The binder covers a mostly β-strand face of its target, a DUF5666 domain-containing protein from Flavilitoribacter nigricans. Target W88 and M90 lie on this face, flanked by F58, several threonines and charged residues: D86, E87 and D93 are acidic, K48 and R99 basic. Loops carrying G41, K42, D43, N65 and G91 complete the site.

Target: MSMTRLLAALGLFMLTLNACSAPEKAPDHFIKGTVEGIQNGKDGYTAKIKTEDNETYFVTVSTANLSDPTQYKAVEIGSVIEVQGDEWTMGEDKQITVRQMK

The binder was an antibody Fv, numbered sequentially along each chain rather than by an antibody scheme. In the starting design, F55 in VH CDR-H2 covered a broad patch from G37 to F58, R57 paired with target D93, and VL residues met D86, W88 and R99.

Starting design: VH: QVQLLESGAVLARPGTSVKISCKASGFTDTYDIDHWVKQRPGQGLEWIGGNNPAFDRKMYDPKFQGRVTITADTSTSTVFMELSSLRSEDTAVYYCARGNDPHFYYWGQGTLVTVSS VL: DIQMTQSPSSLSASVGDRVTITCKASQDVGRLLSWYQQKPEKAPKSLIYYIDNLADGVPSRFSGSGSGTDYTLTISSLQPEDFATYYCLQAKKTPATFGGGTKVEIK

Predicted starting complex, target first:
């Protein structure tokens, strides 16, 4: 391979690597759990949910926070829900501000 | 149109207590999180504690644990912060703040507490 | 506790300047990073939430960026009403913690 073709191949390889190395979207992390408690509000609710791994989350669903408000659905105790959103903690309480729900 | 209205300025003696109110109006839900923030004269902002009314959860910064009590009266849409055993370093403006997640979207106007002999 | 290191602590700038303020967190705070503006004798005002979402009524010259531990507030063309102190806040874990503030002053 001549020096000219080597430089062109290396240059094109570097360009394609840069284009192919564009940041990948992180996959959505959904958390699935069974509703054990509900505190309703005017435009949503906070549900206390238990996962199969016996982890407790407090998930807040409101039309203002959903990326797609048409995903909103009411829940009752015993419902199985699957949510994704911004995870944070208050003391030992695991919280999710819900952005998507199934 | 949402509003947080705090109680008026307080002049207090060392060793006494103060209770500040924060009345909310225009808010739609009972699951909004309330926060309290301290600002000493010429200083930055310091989180004191918060009240998550969803399942009645409270949290305090350890620096204030034992001297601060946050309570709420849902019938009047009012949150309170009581600070006991007042000292000169408690001279500050105290803000309430609120949002439907952990960010401080709305702020009260601030309550000046002056602790002097 | 998560420490927020904000820099610079103060800066002088002219109207029309591009201003950049940074916050560095002692650990990953994800998207739970917000910015507040405070003018003398006034309550703080929400400016940006979730890294890069403008609060209601905030002009488009304000923008936020960053991820993980490094976050930036930018004012693309400084206006007279933008002379204030700016604070970042992490709300990923309690205690919620503010940066030390950046005072933006007229040059």
């Amino acid at each position: 391979m001549s020096m000219t073709r080597l430089l062109a191949a290396l240059g094109l390889f570097m360009l394609t690597l840069n284009a192919c190395s564009a940041p990948e979207k992180a996959p959505d992390h959904f958390i699935k759990g069974t509703v054990e408690g509900i505190q309703n509000g005017k435009d949503g609710y906070t549900a206390k949910i238990k996962t199969e791994d016996n982890e407790t989350y407090f998930v807040t669903v409101s039309t203002a926070n959903l990326s797609d408000p048409t995903q909103y659905k009411a829940v009752e105790i015993g419902s199985v829900i699957e949510v994704q959103g911004d995870e944070w903690t208050m003391g030992e309480d695991k919280q999710i501000t819900v952005r998507q729900m199934k | 149109q949402v509003q947080l209205l705090e109680s008026g300025a307080v002049l207090a003696r060392p060793g006494t207590s103060v209770k500040i109110s924060c009345k909310a109006s225009g808010f739609t839900d009972t699951y909004d999180i309330d926060h309290w923030v301290k600002q000493r004269p010429g200083q930055g902002l310091e989180w004191i504690g918060g009240n998550n009314p969803a399942f009645d959860r409270k949290m305090y910064d350890p620096k204030f644990q034992g001297r601060v009590t946050i309570t709420a009266d849902t019938s009047t849409s009012t949150v309170f912060m009581e600070l006991s055993s007042l000292r000169s370093e408690d001279t500050a403006v105290y803000y309430c703040a609120r949002g439907n997640d952990p960010h401080f979207y709305y702020w009260g106007q601030g309550t000046l507490v002056t602790v002097s002999s | 506790d998560i420490q927020m290191t904000q820099s610079p602590s103060s800066l002088s700038a002219s109207v029309g300047d591009r201003v950049t303020i940074t916050c560095k967190a002692s650990q990953d705070v994800g998207r739970l990073l917000s910015w507040y503006q405070q003018k003398p004798e006034k309550a703080p005002k929400s400016l940006i939430y979730y890294i890069d979402n403008l609060a209601d009524g905030v002009p488009s010259r304000f923008s936020g960026s960053g991820s993980g531990t490094d976050y930036t507030l930018t004012i693309s063309s400084l206006q007279p009403e933008d002379f204030a102190t700016y604070y970042c806040l992490q709300a990923k874990k309690t205690p919620a913690t503010f940066g030390g503030g950046t005072k933006v002053e007229i040059k």

Every structure and effect below was computed by a prediction model, not measured, and real binding may differ. Each round applied one or two mutations to the running best, the strongest design so far.

### Round 1: VH T30->N and VL L32->Y

Together, T30->N in CDR-H1 and L32->Y in CDR-L1 were predicted to impair binding, so the starting design remained the running best. VH T30 had only grazed target N40, and N30 made no steady contact. VL L32 had rested against target W88; Y32 kept that contact and added D86, including a hydrogen bond to its backbone. The contacts do not explain the loss, and the two effects cannot be separated.

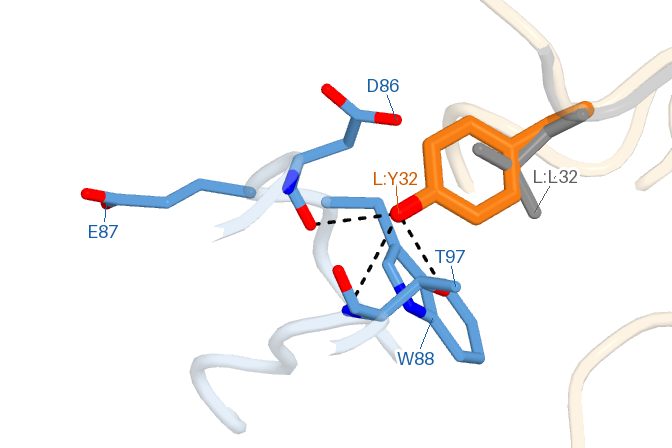
VL L32->Y near target D86, E87, W88 and T97, with the old binder laid onto the new pose; old side chain gray, new one orange, target residues blue. Here and below, any dashes link polar atoms that lie close in one sampled model; only those that persist from model to model count as bonds in the text.

### Round 2: VH Y31->N and VL A91->Q

With Y31->N in CDR-H1 and A91->Q in CDR-L3, predicted affinity decreased, and the pair was not carried forward. VH Y31 had lain across target G41, G44, Y45 and T60. The shorter N31 kept Y45 and T60 and gained a hydrogen bond to T46. VL Q91 touched W88 and T89 only lightly, while neighboring VL T94 lost its contact with M90. This round alone could not show which mutation mattered.

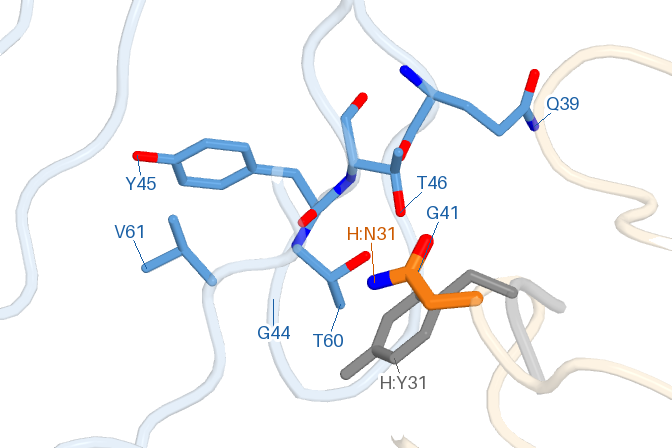
VH Y31->N near target Q39, G41, G44, Y45, T46, T60 and V61.

### Round 3: VH D29->G and VL L32->H

D29->G in CDR-H1, made with L32->H in CDR-L1, was predicted to be damaging as a pair; the running best stood. G29 removed a negative charge that had sat near target D43, itself acidic. VL H32 still met W88, reached D86 and hydrogen-bonded to the backbone of E87. However, VL R31 lost its salt bridge with D86, and losing that charge pairing may have outweighed the gains.

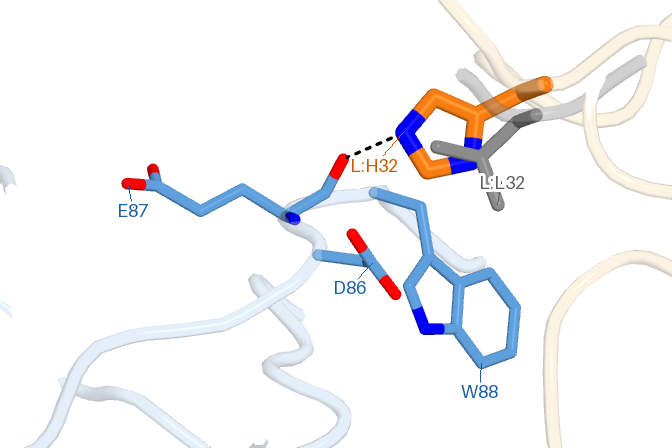
VL L32->H near target D86, E87 and W88.

### Round 4: VH D29->H and VH F55->V

The pair D29->H in CDR-H1 and F55->V in CDR-H2 was predicted to be tolerated, with affinity about unchanged, and was not adopted. H29 touched target D43 lightly, without the former clash of like charges. V55, smaller than phenylalanine, kept only F58 from the broad patch and lost the backbone hydrogen bond to Q39. Relief at D43 may have offset that loss, but the round could not test this.

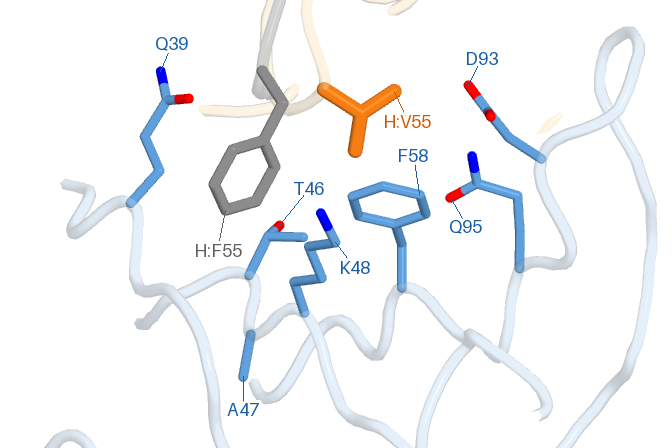
VH F55->V near target Q39, T46, A47, K48, F58, D93 and Q95.

### Round 5: VH Y31->E

Predicted affinity barely moved with Y31->E in CDR-H1, and the running best was kept. The tyrosine's contacts with G41, G44, Y45 and T60 disappeared, leaving E31 with a hydrogen bond from its own backbone to target Q39. The whole pose shifted: VH I33 left W88 and N52 left M90, while VH Y105 reached K42 and VL R31 hydrogen-bonded to N65. These exchanges may roughly have balanced.

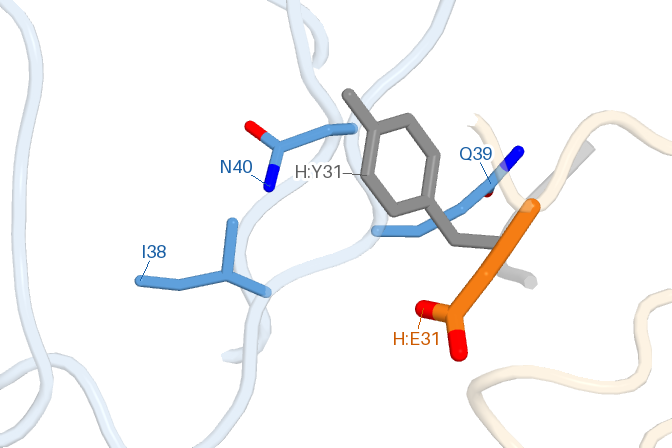
VH Y31->E near target I38, Q39 and N40, with the old binder laid onto the new pose.

### Round 6: VH N51->A and VL L32->E

N51->A in CDR-H2 and L32->E in CDR-L1 were jointly predicted to be neutral, so nothing was carried forward. VH N51 had only brushed M90, and A51 made no steady contact. VL E32 gave up W88 for T97, gaining a hydrogen bond there, but its negative charge lay near acidic D86. The pose shifted again, with VL R31 now reaching N65 and R99, so the contacts do not isolate either mutation's effect.

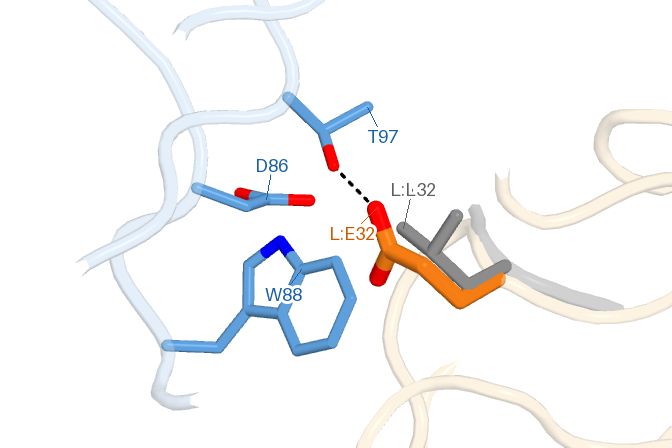
VL L32->E near target D86, W88 and T97, with the old binder laid onto the new pose.

### Round 7: VL A91->Q

On its own, A91->Q in CDR-L3 was predicted to impair binding, and A91 was retained. The alanine had lightly touched target W88; the larger, polar glutamine added only a slight contact with T89. Meanwhile, VL R31 lost its salt bridge with D86. The extra bulk may have disturbed its surroundings without earning a firm contact in return.

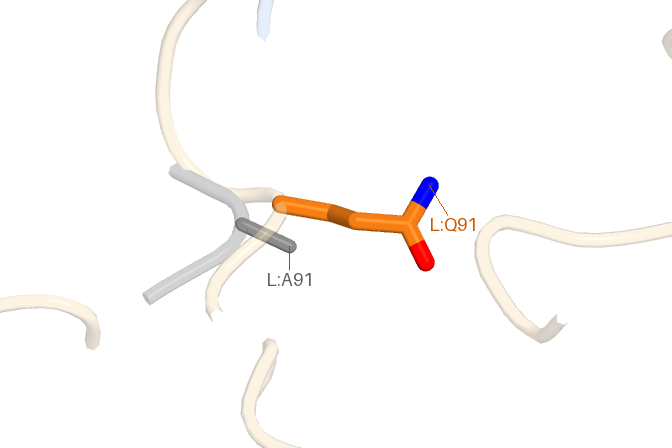
VL A91->Q, with no target residue close enough to be drawn.

### Round 8: VH Y31->N

Predicted affinity increased with Y31->N alone in CDR-H1, and this design became the running best. N31 exchanged the tyrosine's contacts with G41, G44, Y45 and T60 for a side-chain hydrogen bond to the backbone of target Q39. A small, neutral, polar side chain may suit this strand edge better than a bulky aromatic one. Taken with rounds 2 and 7, the result suggests that VL A91->Q was the harmful partner in round 2.

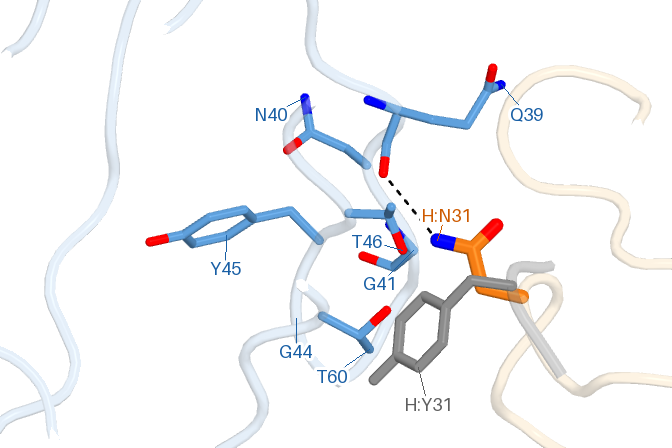
VH Y31->N near target Q39, N40, G41, G44, Y45, T46 and T60.

### Round 9: VH T30->N and VL N53->D

Adding T30->N in CDR-H1 and N53->D in CDR-L2 was predicted to be advantageous, and both mutations joined the running best. VH N30 lightly touched target N40, G41 and K42, where T30 had grazed only G41. VL residue 53 made no steady contact before or after, while VH R57 gained a contact with M90. The extra polar reach of N30 may have helped, but the pair was never separated.

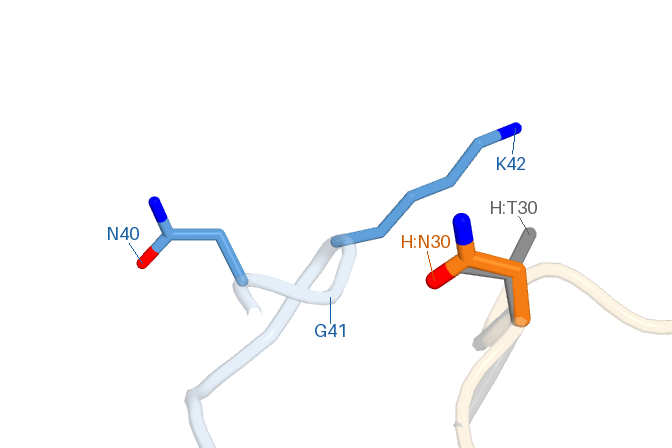
VH T30->N near target N40, G41 and K42.

### Round 10: VH R57->Y and VL Y50->W

R57->Y in CDR-H2, combined with Y50->W in CDR-L2, caused a large drop in predicted affinity, and both were dropped. VH R57 had paired with acidic D93, hydrogen-bonded to Q95 and lain against F58 and M90; Y57 kept only M90. VL W50 still met D86 and R99 and added T97, but lost the tyrosine's hydrogen bond to R99. Losing the positive charge opposite D93 is a likely contributor, though the round could not apportion the damage.

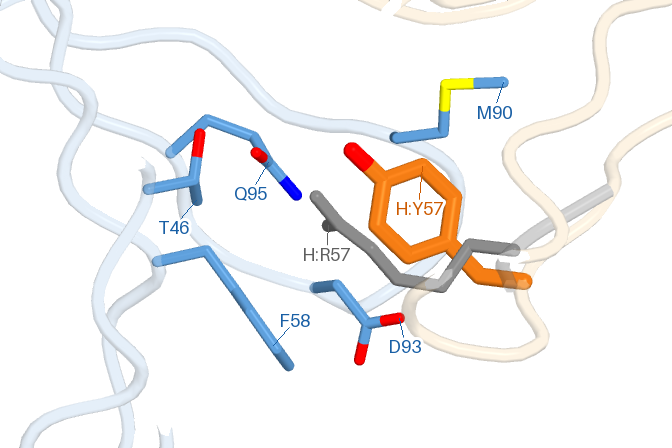
VH R57->Y near target T46, F58, M90, D93 and Q95.

### Round 11: VH N100->L and VL A96->F

N100->L in CDR-H3 and A96->F in CDR-L3 together were predicted to improve binding, and the running best took on both. VH L100 lightly touched T60 and S62 as well as N65, the one residue N100 had grazed. VL A96 had made no steady contact, whereas F96 lay against target W88. This new aromatic contact may explain much of the gain, but neither mutation was tried alone.

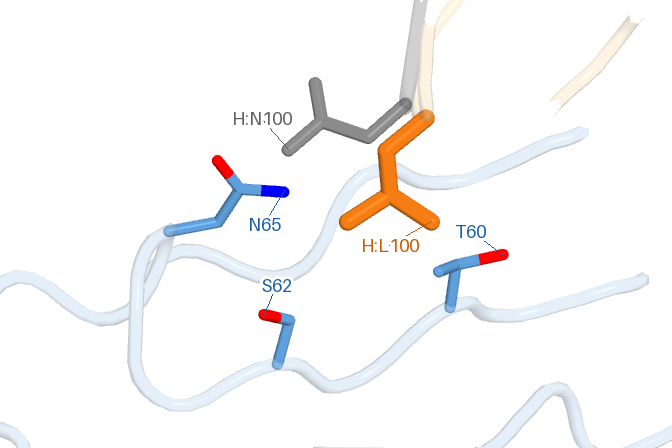
VH N100->L near target T60, S62 and N65.

### Round 12: VH P53->A

P53->A in CDR-H2 was predicted to impair binding, leaving the running best as it was. P53 had only a slight contact with target Q39, which A53 lost, and VH D29 again sat near D43, two negative charges together. These small changes do not clearly account for the result.

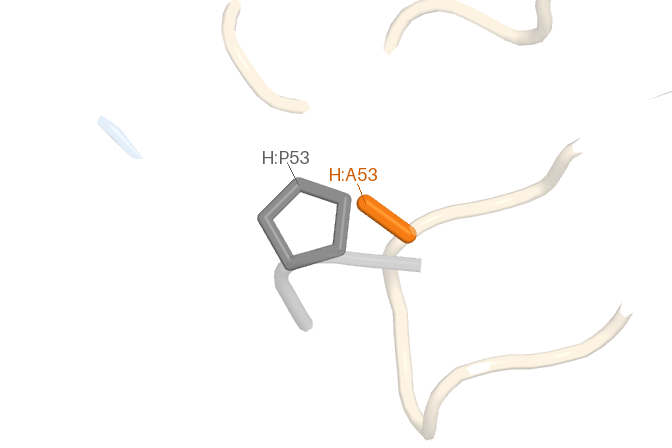
VH P53->A, with no target residue close enough to be drawn.

### Round 13: VH P53->A and VH D101->A

Predicted affinity also fell when P53->A in CDR-H2 was joined by D101->A in CDR-H3, and neither was kept. A101 lay against W88 instead of T97, though its backbone hydrogen-bonded to T97. Elsewhere, VH A54 lost T46 and R57 lost its hydrogen bond to Q95. Since P53->A was already unfavorable alone, the contribution of D101->A remains unclear.

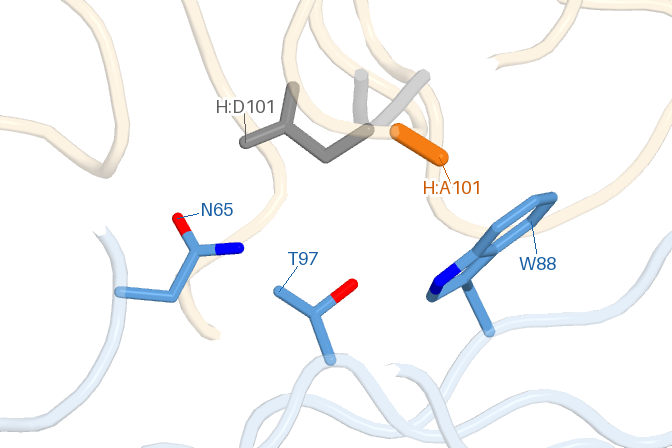
VH D101->A near target N65, W88 and T97.

### Round 14: VH T28->I and VH N52->V

T28->I in CDR-H1 and N52->V in CDR-H2 made no appreciable difference to predicted affinity as a pair, and the running best was unchanged. I28 lost the slight touches T28 had made with K42 and D43. V52 stayed against M90, a nonpolar neighbor that may accept valine as readily as asparagine. VH D29 also gained a hydrogen bond to the backbone of K42.

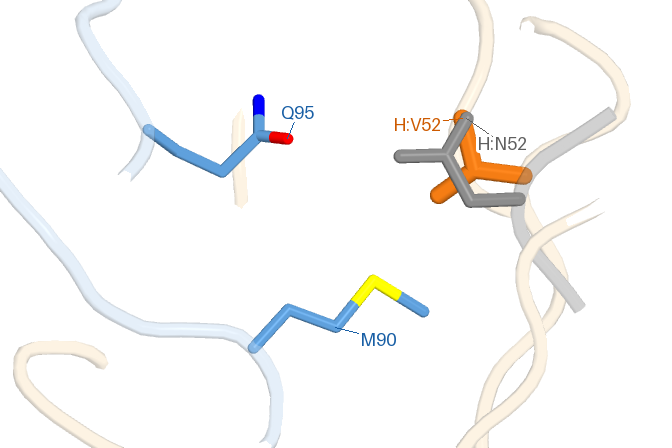
VH N52->V near target M90 and Q95.

### Round 15: VH D34->T

D34->T in CDR-H1 was predicted to be tolerated, with no clear gain, so D34 stayed. Neither side chain made steady contact with the target, which fits the small effect. Minor changes appeared elsewhere: VH N31 hydrogen-bonded to the backbone of Q39, VH L100 met T60 and VL K93 met T89.

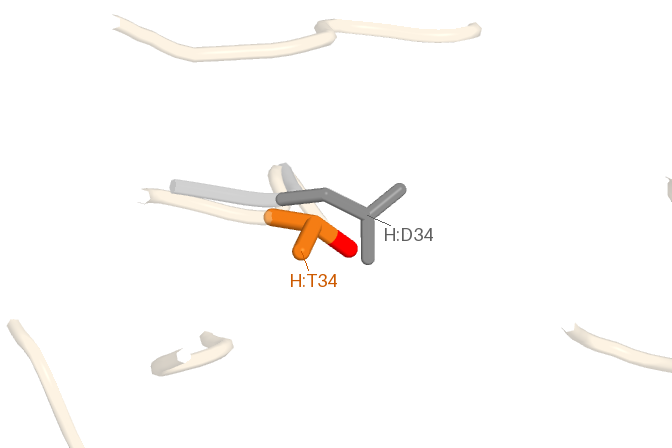
VH D34->T, with no target residue close enough to be drawn.

### Final design

The overall best was the design from round 11, carrying T30->N, Y31->N and N100->L in VH and N53->D and A96->F in VL. Its predicted affinity was far higher than that of the starting design, and its interface was modelled with confidence.

Final design: VH: QVQLLESGAVLARPGTSVKISCKASGFTDNNDIDHWVKQRPGQGLEWIGGNNPAFDRKMYDPKFQGRVTITADTSTSTVFMELSSLRSEDTAVYYCARGLDPHFYYWGQGTLVTVSS VL: DIQMTQSPSSLSASVGDRVTITCKASQDVGRLLSWYQQKPEKAPKSLIYYIDDLADGVPSRFSGSGSGTDYTLTISSLQPEDFATYYCLQAKKTPFTFGGGTKVEIK

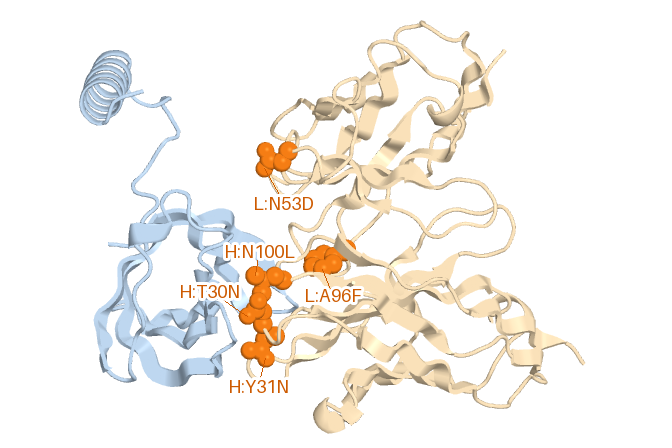
The whole final complex, target pale blue and binder pale orange, with the side chains that differ from the start as orange spheres.

### What this target wants from a binder

The predictions favored a small, neutral, polar side chain at VH 31, beside the strand edge at Q39 and N40. Asparagine outdid tyrosine there when tried alone, while glutamate merely matched tyrosine. Asparagine at VH 30 belonged to a favorable pair, so its own value is less certain.

Around W88, the final model gathered VH I33 and P102 with VL L32 and F96. An aromatic residue at VL 96 looked promising, though it arrived together with VH N100->L. At VL 32, tyrosine, histidine and glutamate brought no gain, each alongside another mutation, so leucine remained the safer choice. VL 91 favored small alanine over glutamine.

Across the acidic side, the predictions favored keeping VH R57 opposite D93 and VL Y50 beside D86 and R99; replacing both was costly, but their separate roles are unknown. VH P53 was also best kept, for reasons the contacts do not reveal. VH F55 covered the widest patch, yet valine was tolerated there alongside D29->H, so its importance is unproven.

What to avoid, then, is extra bulk at VL 91, loss of P53 and simultaneous loss of R57 and Y50.